Researcher: The target is a tyrosine-type recombinase/integrase from Deinococcus.

Target sequence: MAAPRDRALILLCAHGGLRIEEALQLTWKDLDLPGGVLTVQHGTGGKTRRVTLTRTLITALQVLPQEGPVIGSTQTAARQRLQVIAKRAETRYRGWHAFRHYAGTRLVRQTGSFEYAARHLGHSSIETTRVYAKWSDQALNDALAGW

Starting binder: SDDDEEAERLSARLKRLLQLPPGSPELKRRLEELKRALKAAGGKSPLIRFVEIYASWVNDDVAAEIVEAVLQ

Structure prediction before any mutation:
Amino acid sequence: MAAPRDRALILLCAHGGLRIEEALQLTWKDLDLPGGVLTVQHGTGGKTRRVTLTRTLITALQVLPQEGPVIGSTQTAARQRLQVIAKRAETRYRGWHAFRHYAGTRLVRQTGSFEYAARHLGHSSIETTRVYAKWSDQALNDALAGW
Amino acid sequence: SDDDEEAERLSARLKRLLQLPPGSPELKRRLEELKRALKAAGGKSPLIRFVEIYASWVNDDVAAEIVEAVLQ
Repeated sequence: MAAPRDRALILLCAHGGLRIEEALQLTWKDLDLPGGVLTVQHGTGGKTRRVTLTRTLITALQVLPQEGPVIGSTQTAARQRLQVIAKRAETRYRGWHAFRHYAGTRLVRQTGSFEYAARHLGHSSIETTRVYAKWSDQALNDALAGW
Repeated sequence: SDDDEEAERLSARLKRLLQLPPGSPELKRRLEELKRALKAAGGKSPLIRFVEIYASWVNDDVAAEIVEAVLQ
């Protein structure tokens, strides 16, 4: 069973889609647990973004002491704990980025929208919906014809 | 118009691609086929960014085992 802060950190990445450095920098001011929203203050490019929290993630955060840091760890310590967790689970690990990728595929499956998932993970400049509506590239159409 | 109809058919095919399970060999194969076609067409389509990002997500399936252990 994972320690409460380790569980919360994993879920911040796996459900919330946060980068490890974003999750380690969280303060309680960034969280609106009753409203189910987390604000990432300085993501990539210095932009803020809002992330909707799952009920599982809200519960995992609610059991933490609401004083001091949310996680209270360094990247080095978090990396070491992930290695231990993965060894106990007898699975390979790919670092903290794999949990963000898990969040991405989960969001696409839940919403049917790559654009929604990409935006909530902080990928700017991805506007694929208009591309679908305007696509006329014959090579791409040929590749998809057999699908 | 013909362009609008073609775009709708492409959109529907891509949406079906997104419904495939992330661990599916079919999804991985189709993403590789799409990536090759986009690069052969010059690599300028915005869809190349979609394919590169989504393929990277589906190739990191090992996180699911750890997430499920945490969710007990």

Modeller: All structures and binding outcomes here are computed, not measured.

Researcher: The first round is L18E, in the binder's first helix, where Leu18 rests against target Val108. What happens?

Modeller: It is predicted to impair binding, and no reliable pose emerges. A charge probably suits this nonpolar contact poorly.

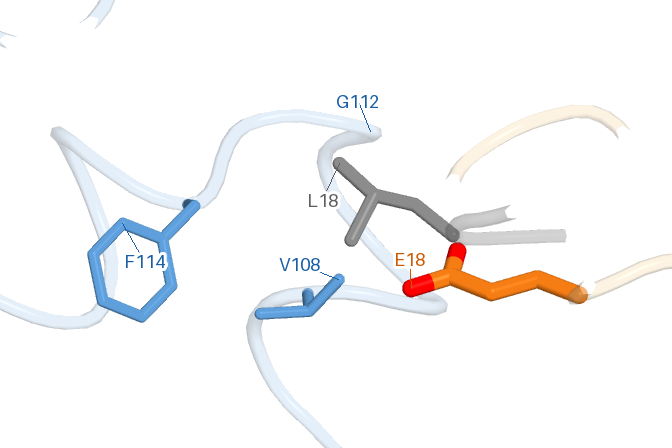
L18E laid onto the earlier pose, with the old side chain gray, the new one orange, and target Val108, Gly112 and Phe114 blue. The close-ups each come from a single predicted structure, whose polar contacts are dashed; a bond that most other predictions lack is treated as absent in the text.

Researcher: What about L17I? The neighboring Leu17 packs against target Trp147.

Modeller: The predicted effect is positive, making this the current lead. Ile17 has no steady target contact, but the pose shifts: binder Leu14 reaches target Phe114, and binder Lys15 hydrogen-bonds to the backbone of target Gly112. The benefit may be indirect.

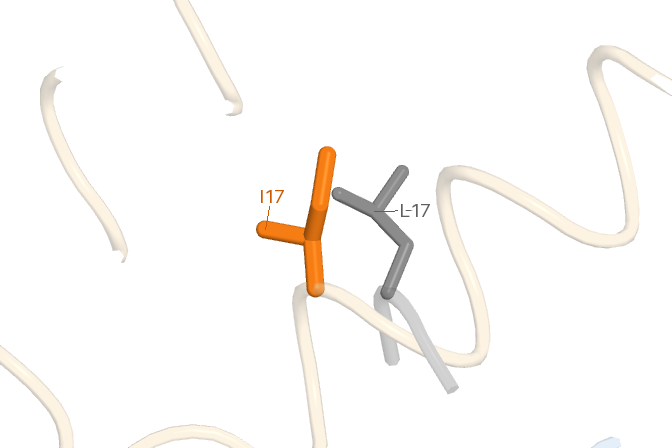
L17I, with the old binder laid onto the new pose and no target residue close enough to draw.

Researcher: Next is K15D. Besides that hydrogen bond, Lys15 lies against target Gly112 and Phe114.

Modeller: This is computed to be unfavorable. Asp15 only grazes target Tyr132, probably because it is short and cannot donate lysine's hydrogen bond.

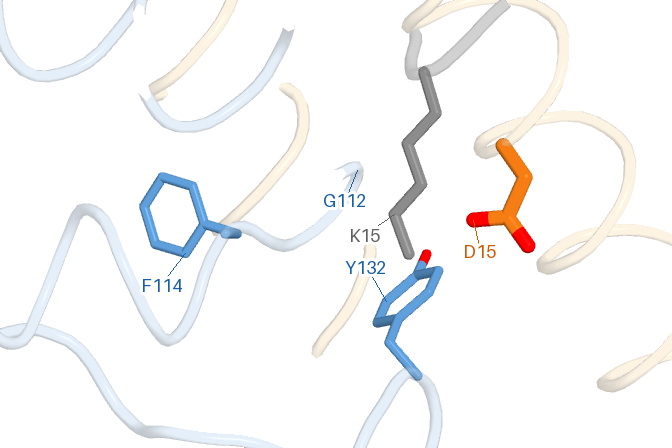
K15D with target Gly112, Phe114 and Tyr132.

Researcher: And Q19M? In the same helix, Gln19 hydrogen-bonds to the backbone of target Arg109.

Modeller: It is predicted to be tolerated, leaving the current lead unchanged. Met19 merely brushes Arg109, so that bond seems dispensable.

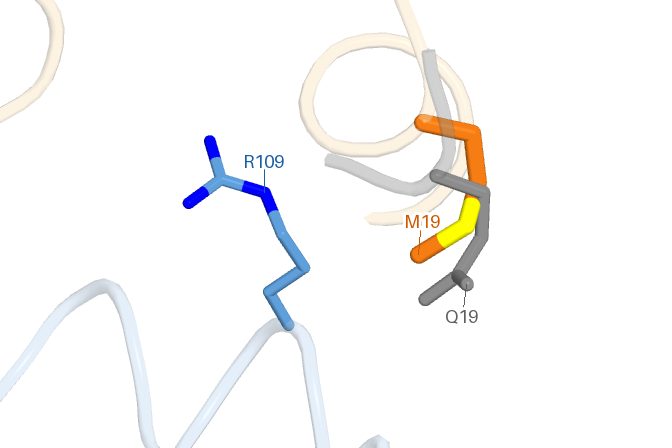
Q19M with target Arg109.

Researcher: Now W57F, A64S and V70P together. Trp57, in helix 3, hydrogen-bonds to target His101 and packs against it, Leu121 and His123. In helix 4, Ala64 touches target Tyr102, while Val70 meets target Ala2, Arg7 and Ile10, its backbone bonding to Arg7.

Modeller: The set is predicted to be severely damaging, with no dependable pose. Phenylalanine lacks tryptophan's ring NH, serine adds polarity and proline disrupts helices, but their effects cannot be separated.

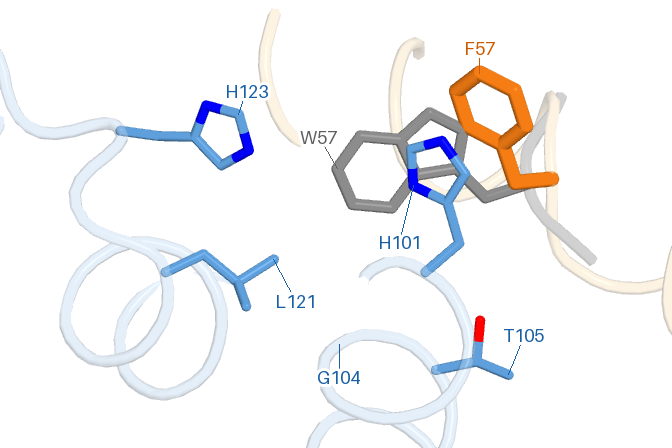
W57F with target His101, Leu121 and His123.

Researcher: How about L18A, D60G and E65N? Leu18 packs on target Val108 and Arg109. Asp60, in a loop, forms a salt bridge with target Arg94 and a hydrogen bond with His101. Glu65, in helix 4, hydrogen-bonds to target Thr91.

Modeller: Their predicted effect is negative. The pose shifts, Ala18 retains just a backbone bond to Arg109, and Gly60 and Asn65 scarcely reach Arg94 and Thr91. Lost packing or lost polar bonds could be responsible.

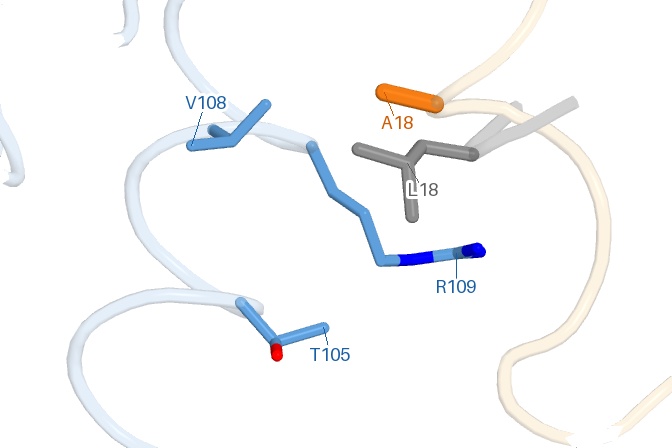
L18A with target Thr105, Val108 and Arg109.

Researcher: What does L71E do? Leu71, at the end of helix 4, sits against target Leu11.

Modeller: It is predicted to improve binding and becomes the current lead. Glu71 packs against and hydrogen-bonds to target His15, and forms a salt bridge with target Arg106. An acid apparently engages polar neighbors that leucine leaves unused.

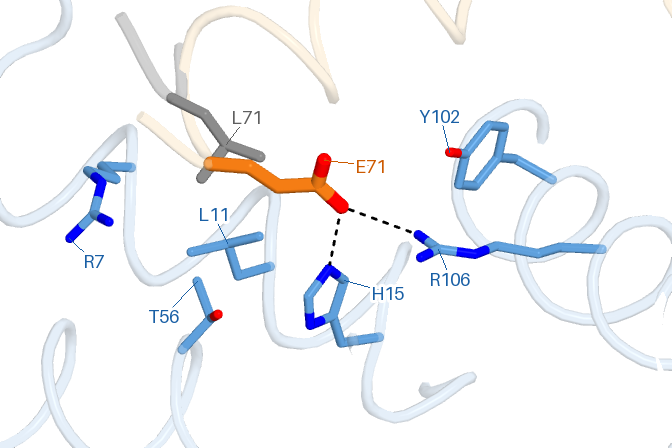
L71E with target Leu11, His15 and Arg106.

Researcher: Then P46S? Pro46, near the start of helix 3, has no consistent target contact.

Modeller: It is computed to be strongly unfavorable. Ser46 hardly touches target Thr129, while binder Lys15 and Gln19 lose hydrogen bonds to the target. Local contacts don't explain this; proline's rigidity may help position the helix.

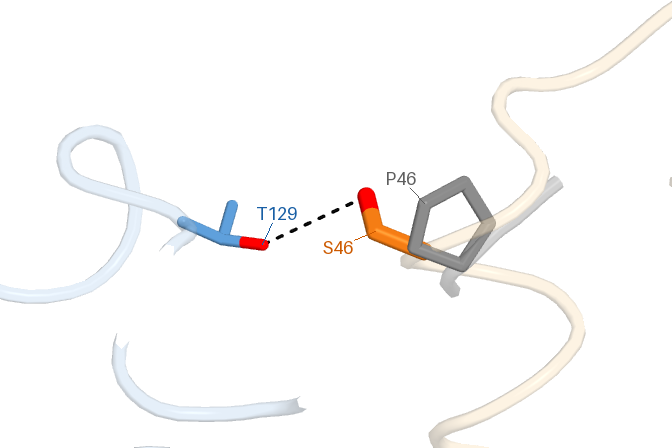
P46S with target Thr129.

Researcher: E71A changes the glutamate that bonds to target His15 and Arg106. How does it fare?

Modeller: Binding is predicted to be impaired. Ala71 only skims target Arg7 and Thr56, and losing both polar interactions is the likely cost.

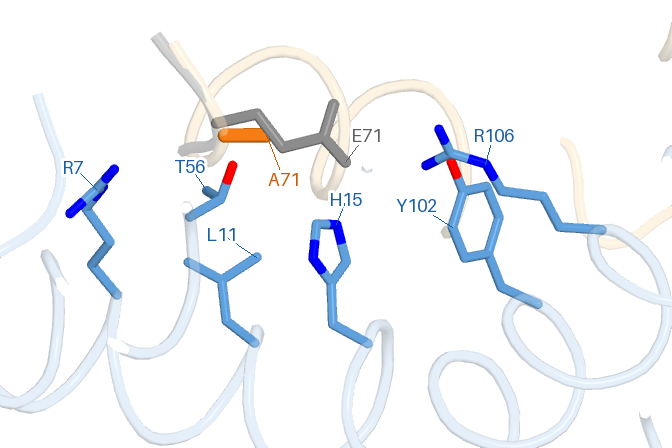
E71A with target Arg7, His15, Thr56 and Arg106.

Researcher: Consider K15R, L47F and E71M. Lys15 contacts target Gly112 and Phe114, Leu47 in helix 3 grazes Phe114, and Glu71 holds target His15 and Arg106.

Modeller: The predicted effect is sharply negative. The pose moves, neither Arg15 nor Phe47 finds a stable partner, and Met71 rests on target Leu11 and Thr56. Lost polar bonds may contribute, though no mutation is isolated here.

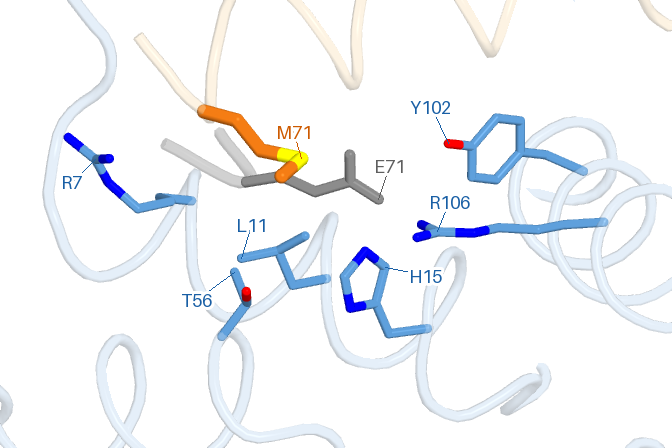
E71M with target Leu11, His15, Thr56 and Arg106.

Researcher: What of L18F, F50M and E65K? Leu18 lies on target Val108 and Arg109, Phe50 in helix 3 meets target Ala118 and His123, and Glu65 now only brushes target Thr91.

Modeller: The combination is predicted to be advantageous and carries forward as the current lead. Phe18 covers target Val108 and Gly112, keeping the backbone bond to Arg109. Met50 settles against target Phe114 and Tyr132, while Lys65 still just brushes Thr91. Binder Lys15 loses its Gly112 contacts. Better nonpolar fit is plausible, but no single mutation can take the credit.

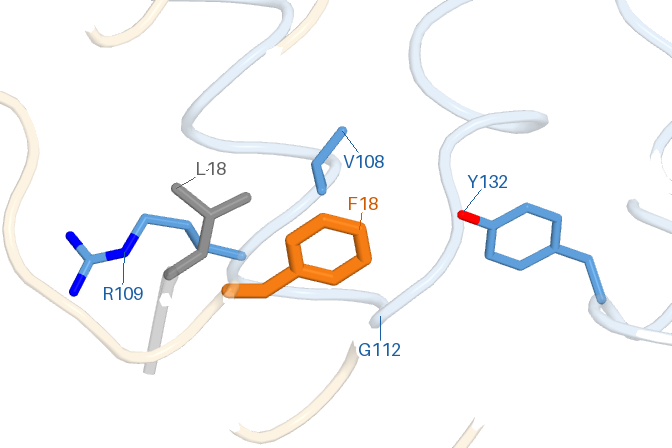
L18F with target Val108, Arg109, Gly112 and Tyr132.

Researcher: And S56E? Ser56, in helix 3, makes only glancing contact with target His101.

Modeller: It is computed to be unfavorable. Glu56 is equally peripheral, and elsewhere some contacts form while others break, so the cause is unclear.

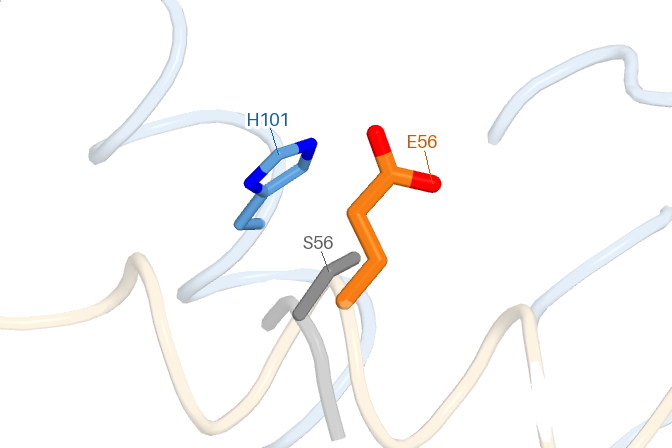
S56E with target His101.

Researcher: In that helix, Ile53 packs against target Phe114 and Ile126. What follows from I53G?

Modeller: It is predicted to impair binding greatly. Gly53 makes no lasting contact, and binder Trp57 also loses target Phe114. Glycine probably leaves a nonpolar gap and loosens the helix.

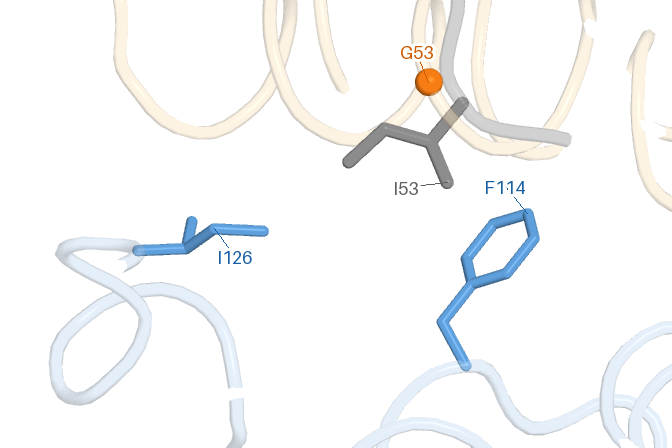
I53G with target Phe114 and Ile126.

Researcher: How about M50Y, where Met50 touches target Phe114 and Tyr132?

Modeller: The predicted effect is negative. Tyr50 contacts target Phe114, Ile126 and Thr128, but binder Ile53 and Trp57 come away from Phe114. The rigid ring may displace its neighbors.

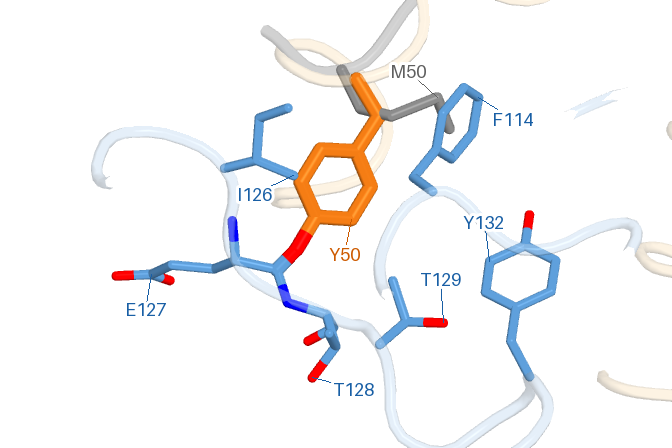
M50Y with target Phe114, Ile126, Thr128 and Tyr132.

Researcher: Take F18L, P46S and S56E together. Phe18 covers target Val108 and Gly112, while Pro46 and Ser56 barely reach target Glu127 and His101, respectively.

Modeller: They are predicted to be highly damaging. Leu18 packs on target Val108 and Arg109, and the other two lack steady contacts. P46S and S56E are each computed to be unfavorable alone, so this says little about leucine versus phenylalanine.

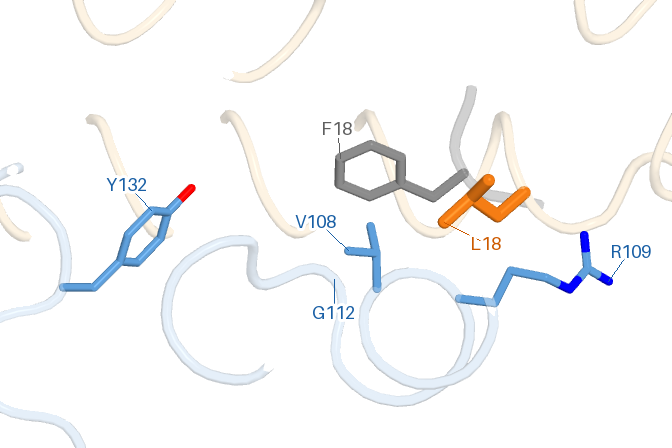
F18L with target Val108, Arg109 and Gly112.

Researcher: What about E71M by itself, replacing the partner of target His15 and Arg106?

Modeller: It is predicted to impair binding. The pose shifts and Met71 lies against target Leu11 and Thr56. Nonpolar packing seems a poor substitute for glutamate's bonds, consistent with the leucine and alanine results.

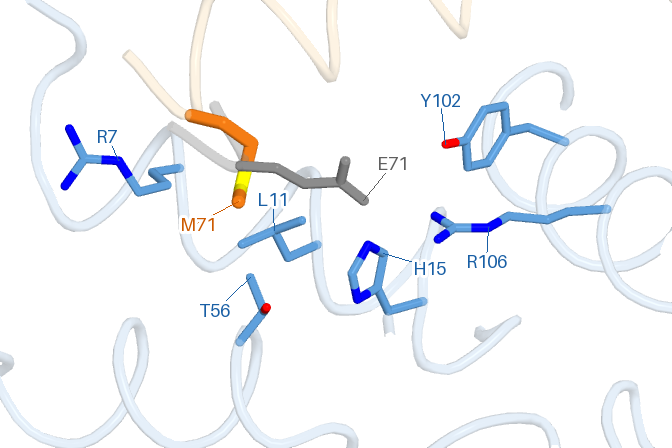
E71M with target Leu11, His15, Thr56 and Arg106.

Researcher: Which design is best overall?

Modeller: The one carrying L17I, L18F, F50M, E65K and L71E. It is predicted to bind far better than the start, with a confidently modelled interface.

Final binder: SDDDEEAERLSARLKRIFQLPPGSPELKRRLEELKRALKAAGGKSPLIRMVEIYASWVNDDVAAKIVEAVEQ

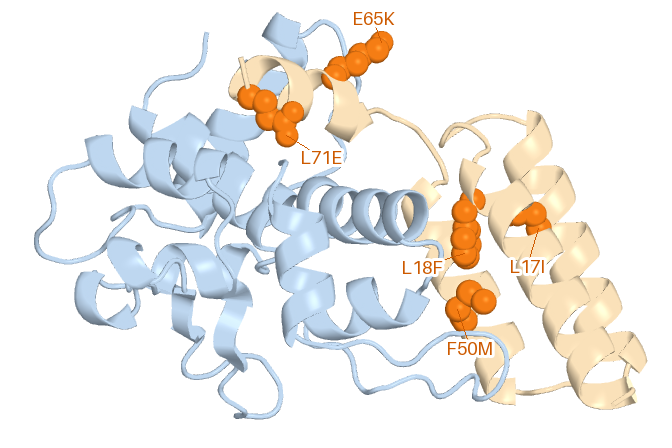
The final complex, with the target pale blue, the binder pale orange and the side chains that differ from the start as orange spheres.

Researcher: What does this target want from a binder?

Modeller: The predictions favor a broad nonpolar face with well-placed acids. Binder position 18 suits a large hydrophobic side chain over target Val108. Around target Phe114, flexible Met50 and branched Ile53 fit alongside Trp57, which also reaches target His101 and Leu121. In helix 4, binder Ala63, Ile66 and Val67 cover target Phe99, and Val70 meets target Arg7, Ile10 and Leu11.

Among the acids, Glu71 has the clearest support, pairing with target His15 and Arg106. Binder Asp60 pairs with target Arg94, although it and Trp57 are only tested within combinations. Ile17 and Pro46 are favored despite little direct contact.

The predictions argue against acids at binder positions 15, 18 and 56, serine at 46, tyrosine at 50, glycine at 53, and nonpolar side chains at 71.